# Fitting an antibody to the polar loops of a SnoaL-like protein

How does an antibody grip a surface made largely of arginines, small polar side chains and exposed backbone? Such groups are well hydrated, so a binder must replace the water it displaces with well-placed hydrogen bonds and charges, while packing against what little nonpolar surface there is. This site on a bacterial SnoaL-like domain-containing protein poses that problem.

Target sequence: MALTEQKFKTWLSAYGRAWEARDGTAFAKLFADNALYYWTPFAEPKKGPAEIAAAFLAASNGQREIDFGARVLYVQAQLGAAHWSCAFTRARTGRRVHLDGVLVVQFDDGGKALSLREWWHTDER

Starting antibody Fv: VH: QVQLVESGGGVVQPGRSLRLSCAASGFTFSKYNMHWVRQTTGKGLEWVAIIYFKEGKKYYADSVKGRLTISRDNSKNTLYLQMNSLRVEDTALYYCARQAPYSDDEGIALDIWGQGTMVTVSS VL: DIQMTQSPSTLSASVGDRVTITCRASQSVNEWVAWYQQKPGKAPNLLIYKASNLQSGVPSRFSGSGSGTEFTLTISSLQPDDFATYYCQQMNDFLTFGQGTRVEIK

This is the structural model for those sequences.
């Protein structure tokens, strides 16, 4: 079945809740077994739910008071694009970090991400 | 000469309260994140709490959350630890420690320690 | 929470020996590891910060390495002043200390 805006919003909400809770298990469940996660355009993708969750936990360690938000930009066929933001306190320094970016997800028929690409900028105060 | 000196330790019964103080000298106290760390023979070093210099935000180890409160008075160059509802498990030597300044290398570590003040909780 | 596991717990060595202490994190802490030396009755002293940076005033025989989950403190030629307990500590997600490694004379 084709992706709908509401299904994509539901997936983004689950993505945000997993990040806000730093929950690697919940994060892994968002991805298909053969998923590719392109963290940046320059690095090799993370491959499959286990590697994706490990990278997620490594990155989110030391983030506190995490506040994720997203707005759907585009949905067609099995593809969704969203503008997202995330703010958190870096425990090591106490400084507030703001991420602002775009993500593009291609889904399988079961509503799991097959591919996730993101581009983002960071501001730390 | 950079120095931290703790005081206020003692012997108290479970359920009672103590307030620890840490007097800072030789550096601009208001520009540093400050920590409490405690030490026992059985558990070694255990982090207790941080207070950030910017905006005074505070975080605690789970083992002390809700019972111990870190605070600072920059006009007196003093760090505090208010300890309520004390338990036998809180028995330790309590250090205050300065976090090294943030930099490009992010030299984040505890670079200056006091000598500690002993807290003994026993009936 | 992130556990830091040191090995060995106790190490017997002679002056002049090369000493290696390992610290393993239960999750990645990137490079945010410090090493401390503590002598009986004294506060810990910072030796190494950010995994491999030597603190000012620390002898060059001390060195650190590692990233992610595995970290090593090395003393290239043990001196009499180096018999002490050594702690690793992560500071990526607040602070967690290893249980310590006591280096004692053989």
């Amino acid at each position: 079945m084709a992706l709908t805006e509401q299904k994509f919003k539901t997936w983004l909400s689950a993505y945000g809740r997993a990040w806000e809770a730093r929950d690697g298990t919940a994060f892994a469940k968002l991805f298909a077994d053969n998923a590719l996660y392109y963290w940046t355009p320059f690095a090799e993708p993370k491959k499959g739910p286990a590697e994706i969750a490990a990278a997620f936990l490594a990155a989110s360690n030391g983030q506190r008071e995490i506040d994720f938000g997203a707005r759907v930009l585009y949905v067609q066929a099995q593809l969704g694009a969203a503008h997202w933001s995330c703010a958190f306190t870096r425990a090591r320094t106490g400084r507030r970090v703001h991420l602002d970016g775009v993500l593009v997800v291609q889904f399988d028929d079961g509503g799991k991400a097959l591919s996730l690409r993101e581009w983002w900028h960071t501001d730390e105060r | 000469q950079v120095q931290l000196v703790e005081s206020g330790g003692g012997v108290v019964q479970p359920g009672r309260s103590l307030r620890l103080s840490c007097a800072a000298s030789g550096f601009t106290f208001s520009k540093y994140n400050m920590h409490w760390v405690r030490q026992t023979t059985g558990k070694g070093l255990e982090w207790v709490a941080i207070i950030y210099f910017k905006e005074g935000k505070k975080y605690y180890a789970d083992s002390v959350k809700g019972r111990l409160t870190i605070s600072r008075d920059n006009s007196k160059n003093t760090l505090y630890l208010q300890m309520n509802s004390l338990r036998v498990e809180d028995t330790a030597l309590y250090y205050c420690a300065r976090q090294a300044p943030y930099s490009d290398d992010e030299g984040i570590a505890l670079d200056i320690w006091g000598q500690g003040t002993m807290v003994t909780v026993s009936s | 929470d992130i556990q830091m596991t040191q090995s060995p717990s106790t190490l017997s060595a002679s002056v002049g020996d090369r000493v290696t202490i390992t610290c393993r994190a239960s999750q990645s802490v990137n490079e945010w590891v410090a090493w401390y030396q503590q002598k009986p009755g004294k506060a810990p002293n910072l030796l190494i910060y950010k995994a491999s940076n030597l603190q000012s005033g620390v002898p060059s025989r001390f060195s650190g390495s590692g990233s992610g989950t595995e970290f090593t403190l090395t003393i290239s030629s043990l001196q009499p002043d180096d018999f002490a307990t050594y702690y690793c500590q992560q500071m990526n997600d607040f602070l967690t200390f290893g249980q310590g490694t006591r280096v004692e004379i053989k």

All structures and changes in binding here come from calculation, not experiment. Antibody residues are marked heavy or light and numbered sequentially along each chain. Each variant is built on, and compared with, the best design so far, called the template.

## Heavy-chain loops at target Glu65 and Arg95

What does heavy p.Tyr59Ile do in CDR-H2?

Result: Predicted affinity decreases, and the template stays. Heavy Tyr59 rests against target Arg64 and hydrogen-bonds to target Glu65. The variant cannot be placed reliably, but isoleucine has neither the ring nor the hydroxyl, which may explain the loss.

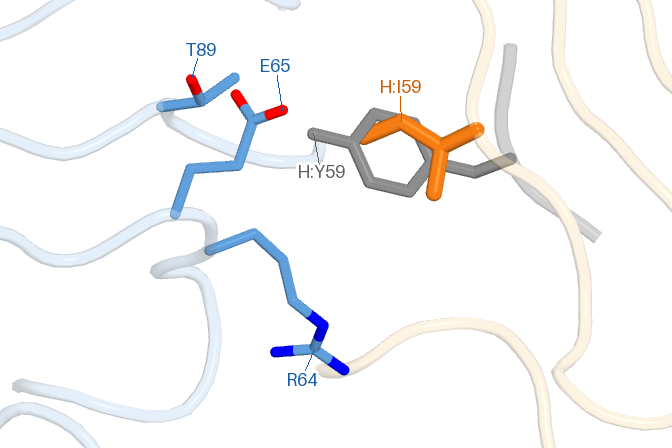
Heavy p.Tyr59Ile is shown with the old side chain gray, the new one orange, and target Arg64, Glu65 and Thr89 blue. Here and below, any dashes link polar atoms that lie close in one sampled model; the discussion ignores those that don't recur across predictions.

How do heavy p.Lys57Phe, heavy p.Tyr102Ser and light p.Asn92Ser fare together?

Result: The calculation strongly disfavors them. In the template, heavy Lys57 forms a salt bridge with target Glu65, heavy Tyr102 lies against target Thr93 and Arg95, and light Asn92 grazes the site. With no dependable model of the variant, the blame cannot be divided.

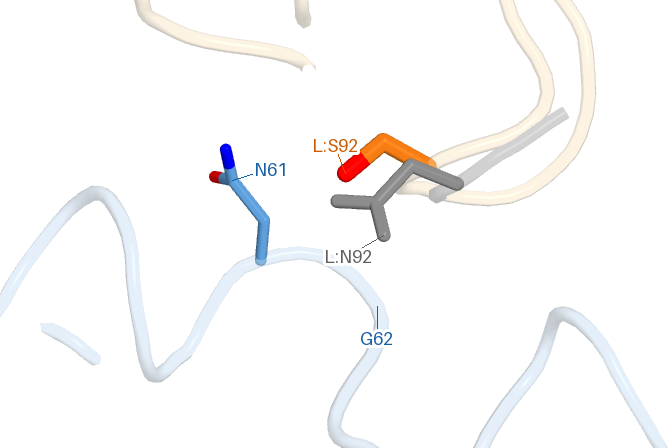
Light p.Asn92Ser appears beside target Asn61 and Gly62.

What follows from heavy p.Tyr102Asn in CDR-H3?

Result: Predicted affinity increases, and this variant becomes the template. The ring's packing against target Thr93 and Arg95 disappears, and asparagine finds no lasting partner. Heavy Lys54 also comes near target Arg95, a like charge. These contacts do not explain the gain.

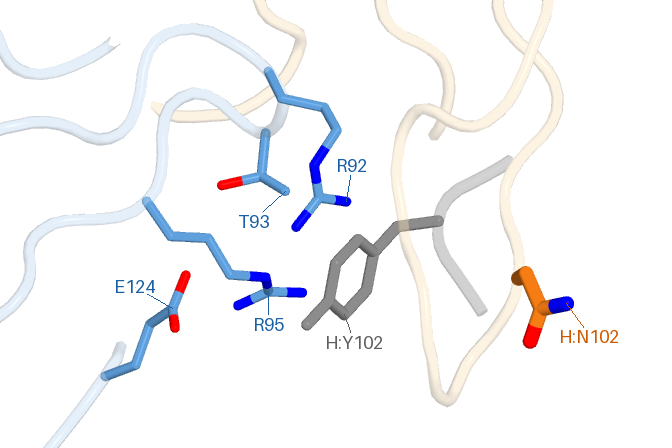
Heavy p.Tyr102Asn is drawn with target Arg92, Thr93, Arg95 and Glu124.

What happens with heavy p.Tyr52Leu, p.Tyr59Val and p.Gly107Ser?

Result: The variant is far inferior by the score and is dropped. Heavy Tyr52 covers target Ala91, Thr93 and Gly94 and hydrogen-bonds to the Ala91 backbone, heavy Tyr59 holds target Arg64 and Glu65, and heavy Gly107 skims target Arg92. The new arrangement is uncertain, though losing both tyrosines is a plausible cause.

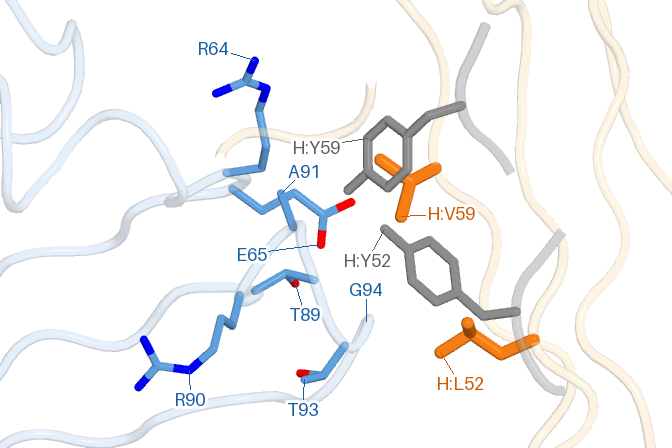
Heavy p.Tyr52Leu and p.Tyr59Val appear with target residues including Arg64, Glu65, Ala91 and Thr93.

## Light-chain loops near target Asn61 and Arg64

How does CDR-L3 respond to light p.Asp93Thr?

Result: Predicted affinity decreases sharply, so aspartate stays. Light Asp93 forms salt bridges with target Arg22 and Arg64 and sits against target Asn61 and Gly62. The threonine variant has no trustworthy bound structure. A neutral side chain cannot form those bridges, suggesting that the negative charge matters.

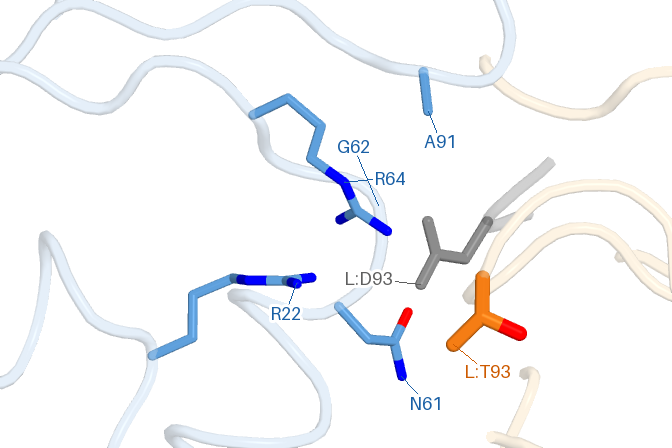
Light p.Asp93Thr is overlaid on the earlier design's pose, with target Arg22, Asn61, Gly62, Arg64 and Ala91.

What about its neighbor, with light p.Asn92Met?

Result: This substitution is heavily disfavored by the calculation. In the current template, light Asn92 hydrogen-bonds to target Asn61. Methionine only leans on that residue, and light Asp93 loses its own packing there. The long side chain may disturb the loop's fit.

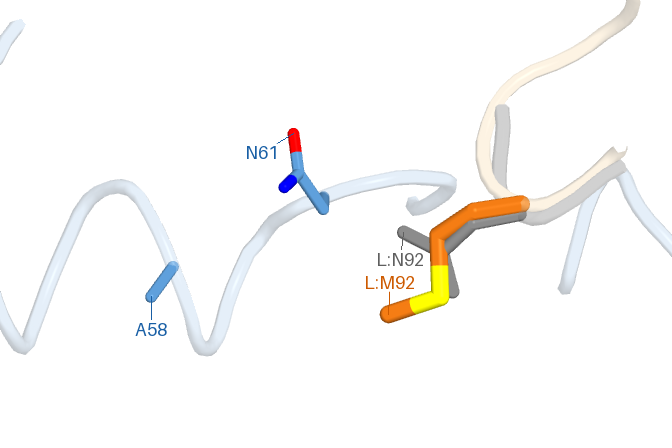
Light p.Asn92Met is shown near target Ala58 and Asn61.

What is the effect of light p.Val33Leu in CDR-L1?

Result: Predicted affinity is essentially unchanged, and valine is retained. Neither side chain keeps contact with the target, so the extra carbon apparently matters little to the interface.

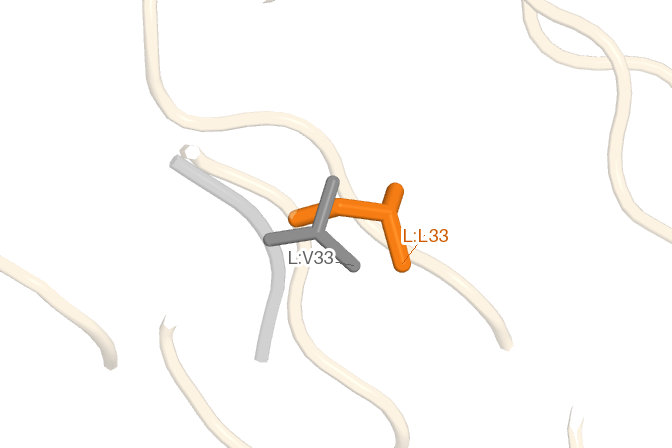
Light p.Val33Leu is shown with no target residue close enough to draw.

What does light p.Phe94Asn do in CDR-L3?

Result: By the score, the variant is much inferior to the template. Light Phe94 presses against target Arg64 and Ala91. Asparagine trades this for a hydrogen bond to Arg64, and the backbone bond from light Ser28 to target Asn61 is lost. One polar bond seems a poor replacement for a broad aromatic face.

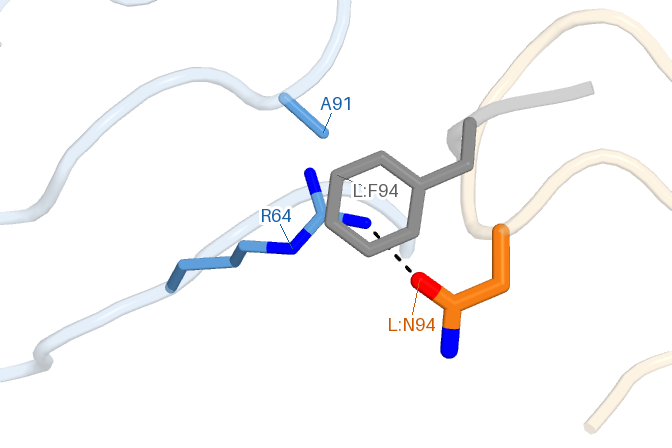
Light p.Phe94Asn appears with target Arg64 and Ala91.

## Around target Ala91 to Gly94

How does heavy p.Asn33Ser fare in CDR-H1?

Result: The calculation has no clear preference, and the template stands. Heavy Asn33 only brushes target Arg92 and Thr93, and the shorter serine makes no persistent contact. That light touch probably contributes little.

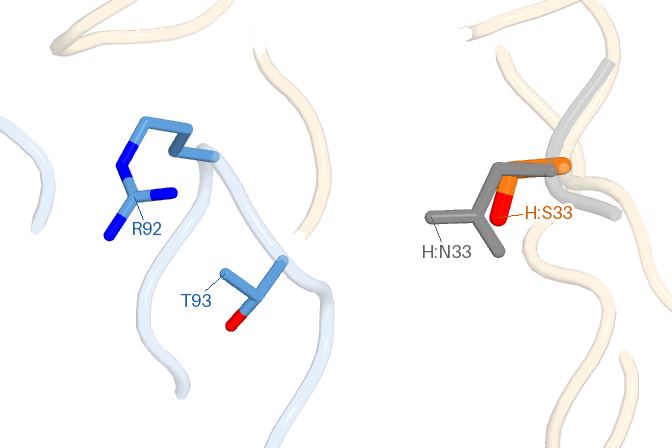
Heavy p.Asn33Ser is drawn beside target Arg92 and Thr93.

What comes of heavy p.Tyr52Arg in CDR-H2?

Result: It is disfavored by the calculation. Arginine keeps the hydrogen bond to the target Ala91 backbone and the contact with Gly94, but no longer packs against Ala91 or Thr93. Among other shifts, heavy Lys57 loses a hydrogen bond to target Thr89. A flat ring probably covers this stretch better than a flexible, charged chain.

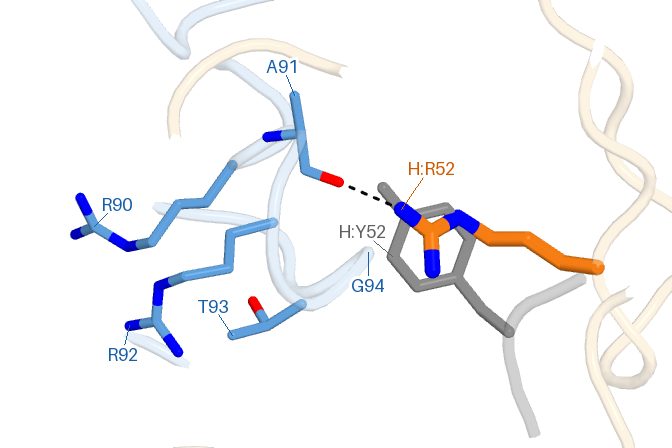
Heavy p.Tyr52Arg is shown along target Arg90 to Gly94.

How do heavy p.Asn33Gly, p.Tyr52Phe and p.Gly107His combine?

Result: Predicted affinity decreases, and none is kept. Heavy Phe52 lies against target Arg92, Thr93 and Gly94 but has no hydroxyl for the Ala91 backbone. Heavy positions 33 and 107 lose their faint contacts. Heavy Asp105 gains a salt bridge to target Arg92, while heavy Tyr59 shifts its packing from target Arg64 to Glu65. The missing hydroxyl is a suspect, but is not tested alone.

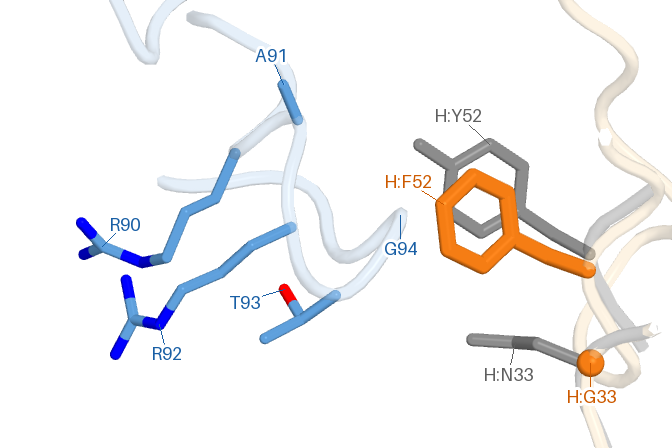
Heavy p.Tyr52Phe and p.Asn33Gly appear along target Arg90 to Gly94.

What happens with heavy p.Glu106Asp, light p.Met91Glu and light p.Asn92Val?

Result: The variant is superior by the score, and all three enter the template. Heavy residue 106 grazes target Arg92 before and after, while light Glu91 loses methionine's slight touch there and light Trp32 stops packing against it. Light Val92 replaces a hydrogen bond to target Asn61 with packing. Light Asp93 gains a hydrogen bond to the target Gly62 backbone, and heavy Tyr59 reaches target Thr89. Compact valine may seat the loop where methionine does not, but no single substitution can take the credit.

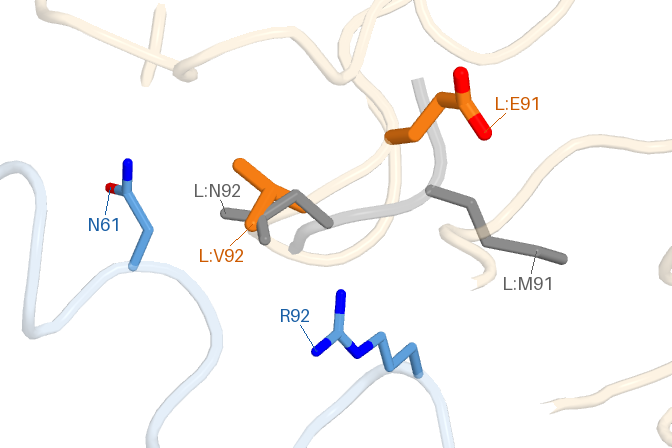
Light p.Asn92Val and p.Met91Glu are drawn with target Asn61 and Arg92.

What does heavy p.Ile108Leu change in CDR-H3?

Result: The calculation favors it, and leucine is carried forward. Isoleucine packs against target Arg92 alone, whereas leucine also meets target Ala91. Moving the branch one carbon outward appears to improve the nonpolar fit without adding bulk.

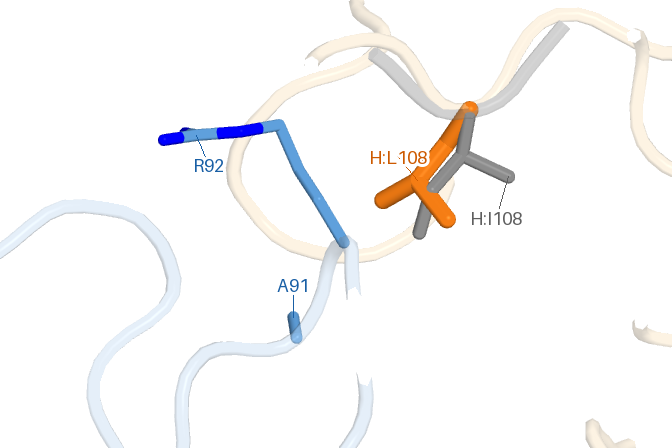
Heavy p.Ile108Leu is shown beside target Ala91 and Arg92.

And heavy p.Glu55Asn in CDR-H2?

Result: The variant is about level by the score and is not adopted. Glutamate has no stable target partner, while asparagine hydrogen-bonds to the target Gly94 backbone. The new bond may only repay the cost of displacing water.

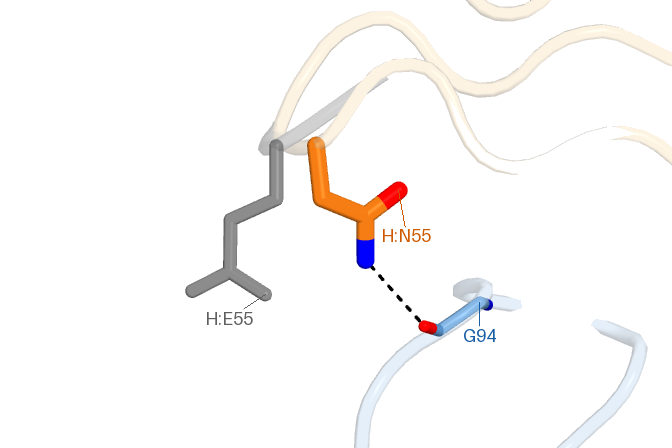
Heavy p.Glu55Asn appears next to target Gly94.

## CDR-L3 together with the heavy-chain loops

How do heavy p.Leu108Pro, light p.Val92Ile and light p.Asp93Glu perform together?

Result: There is a large decrease in predicted affinity, so the template holds. Heavy Pro108 touches target Arg92 but not Ala91, and light Ile92 still meets target Asn61. Light Glu93 keeps both salt bridges yet loses aspartate's contacts with target Asn61 and Gly62. Heavy Tyr59 loses its packing and light Gln27 its bond to target Asn61, although heavy Asn33, Lys54 and Asn102 gain contacts. Preserving charge is evidently not enough in this combination.

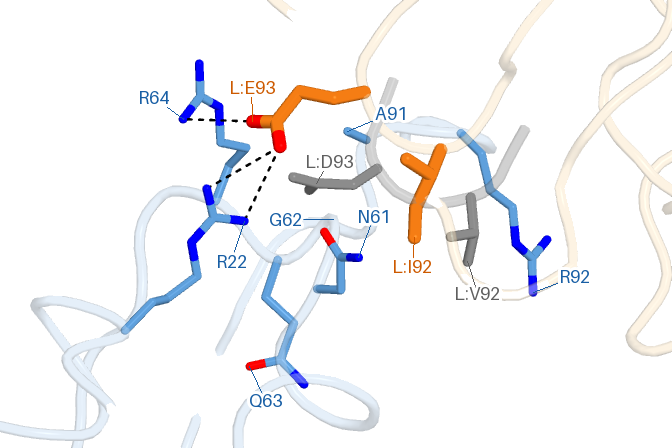
Light p.Asp93Glu and p.Val92Ile are shown with target residues including Arg22, Asn61, Gly62 and Arg64.

What follows from heavy p.Lys58Gln, light p.Val33Leu and light p.Val92Asn?

Result: This variant is inferior by the score and is set aside. Heavy position 58 and light position 33 make no regular target contact before or after. The restored light Asn92 hydrogen-bonds and packs with target Arg92, in place of valine's contact with target Asn61. Light p.Val33Leu is neutral in an earlier template, so the reversion is the likeliest cause, though not an isolated one.

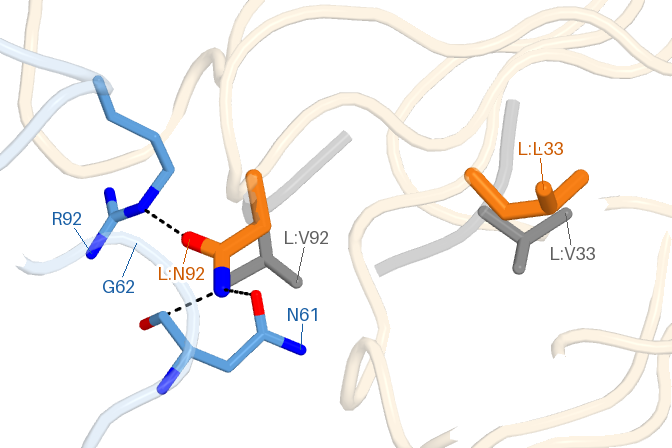
Light p.Val92Asn and p.Val33Leu appear with target Asn61, Gly62 and Arg92.

What do heavy p.Lys57Gln, heavy p.Tyr59Asn and light p.Asp93Thr produce?

Result: They are strongly disfavored by the calculation, and none is kept. In the template, heavy Lys57 and Tyr59 both rest on target Thr89, the tyrosine also engages target Arg64 and Glu65, and light Asp93 bridges target Arg22 and Arg64. No reliable complex emerges for the variant, which echoes the single substitutions at heavy 59 and light 93.

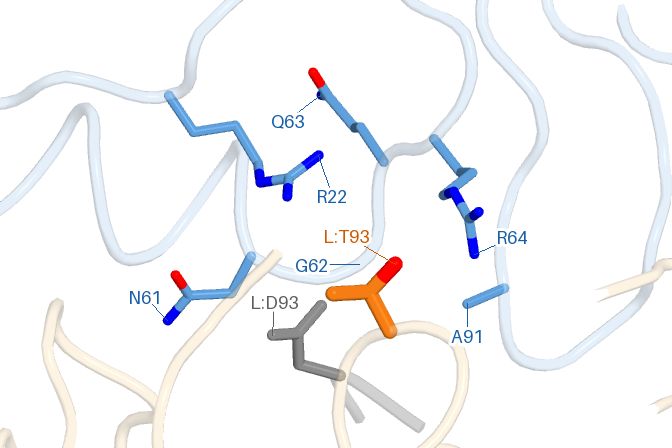
Light p.Asp93Thr is drawn with target Arg22, Asn61 to Arg64, and Ala91.

## The interface as a whole

The best design carries heavy p.Tyr102Asn, p.Glu106Asp and p.Ile108Leu with light p.Met91Glu and p.Asn92Val. Its predicted affinity is far above that of the starting antibody, and its interface is modelled with confidence.

Final sequence: VH: QVQLVESGGGVVQPGRSLRLSCAASGFTFSKYNMHWVRQTTGKGLEWVAIIYFKEGKKYYADSVKGRLTISRDNSKNTLYLQMNSLRVEDTALYYCARQAPNSDDDGLALDIWGQGTMVTVSS VL: DIQMTQSPSTLSASVGDRVTITCRASQSVNEWVAWYQQKPGKAPNLLIYKASNLQSGVPSRFSGSGSGTEFTLTISSLQPDDFATYYCQQEVDFLTFGQGTRVEIK

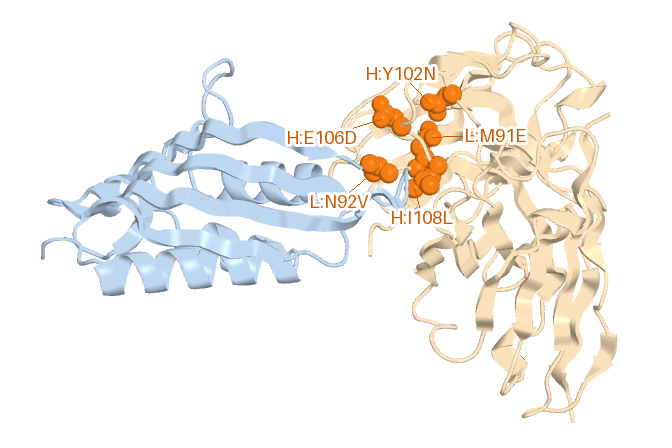
The final complex shows the target in pale blue and the antibody in pale orange, with side chains that differ from the start as orange spheres.

On the light chain, the predictions favor a short acid at position 93, pairing with target Arg22 and Arg64 while staying close to Asn61 and Gly62. Beside it they favor an aromatic ring at light 94, against target Arg64 and Ala91. Compact valine appears to suit light 92, though that evidence comes from combined substitutions.

On the heavy chain, they favor tyrosines at 52 and 59, each supplying both a packing surface and a hydrogen bond, and leucine at 108 against target Ala91 and Arg92. Asparagine is preferred to tyrosine at heavy 102 for reasons the contacts leave open. Heavy Gln99 and light Gln27 and Ser28 add hydrogen bonds but are never varied.

The predictions argue against replacing the rings at heavy 52, heavy 59 or light 94, removing the charge at light 93, or placing a long side chain such as methionine at light 92. An added hydrogen bond or salt bridge does not by itself promise higher predicted affinity. The calculations tend to favor polar contacts that come with close packing.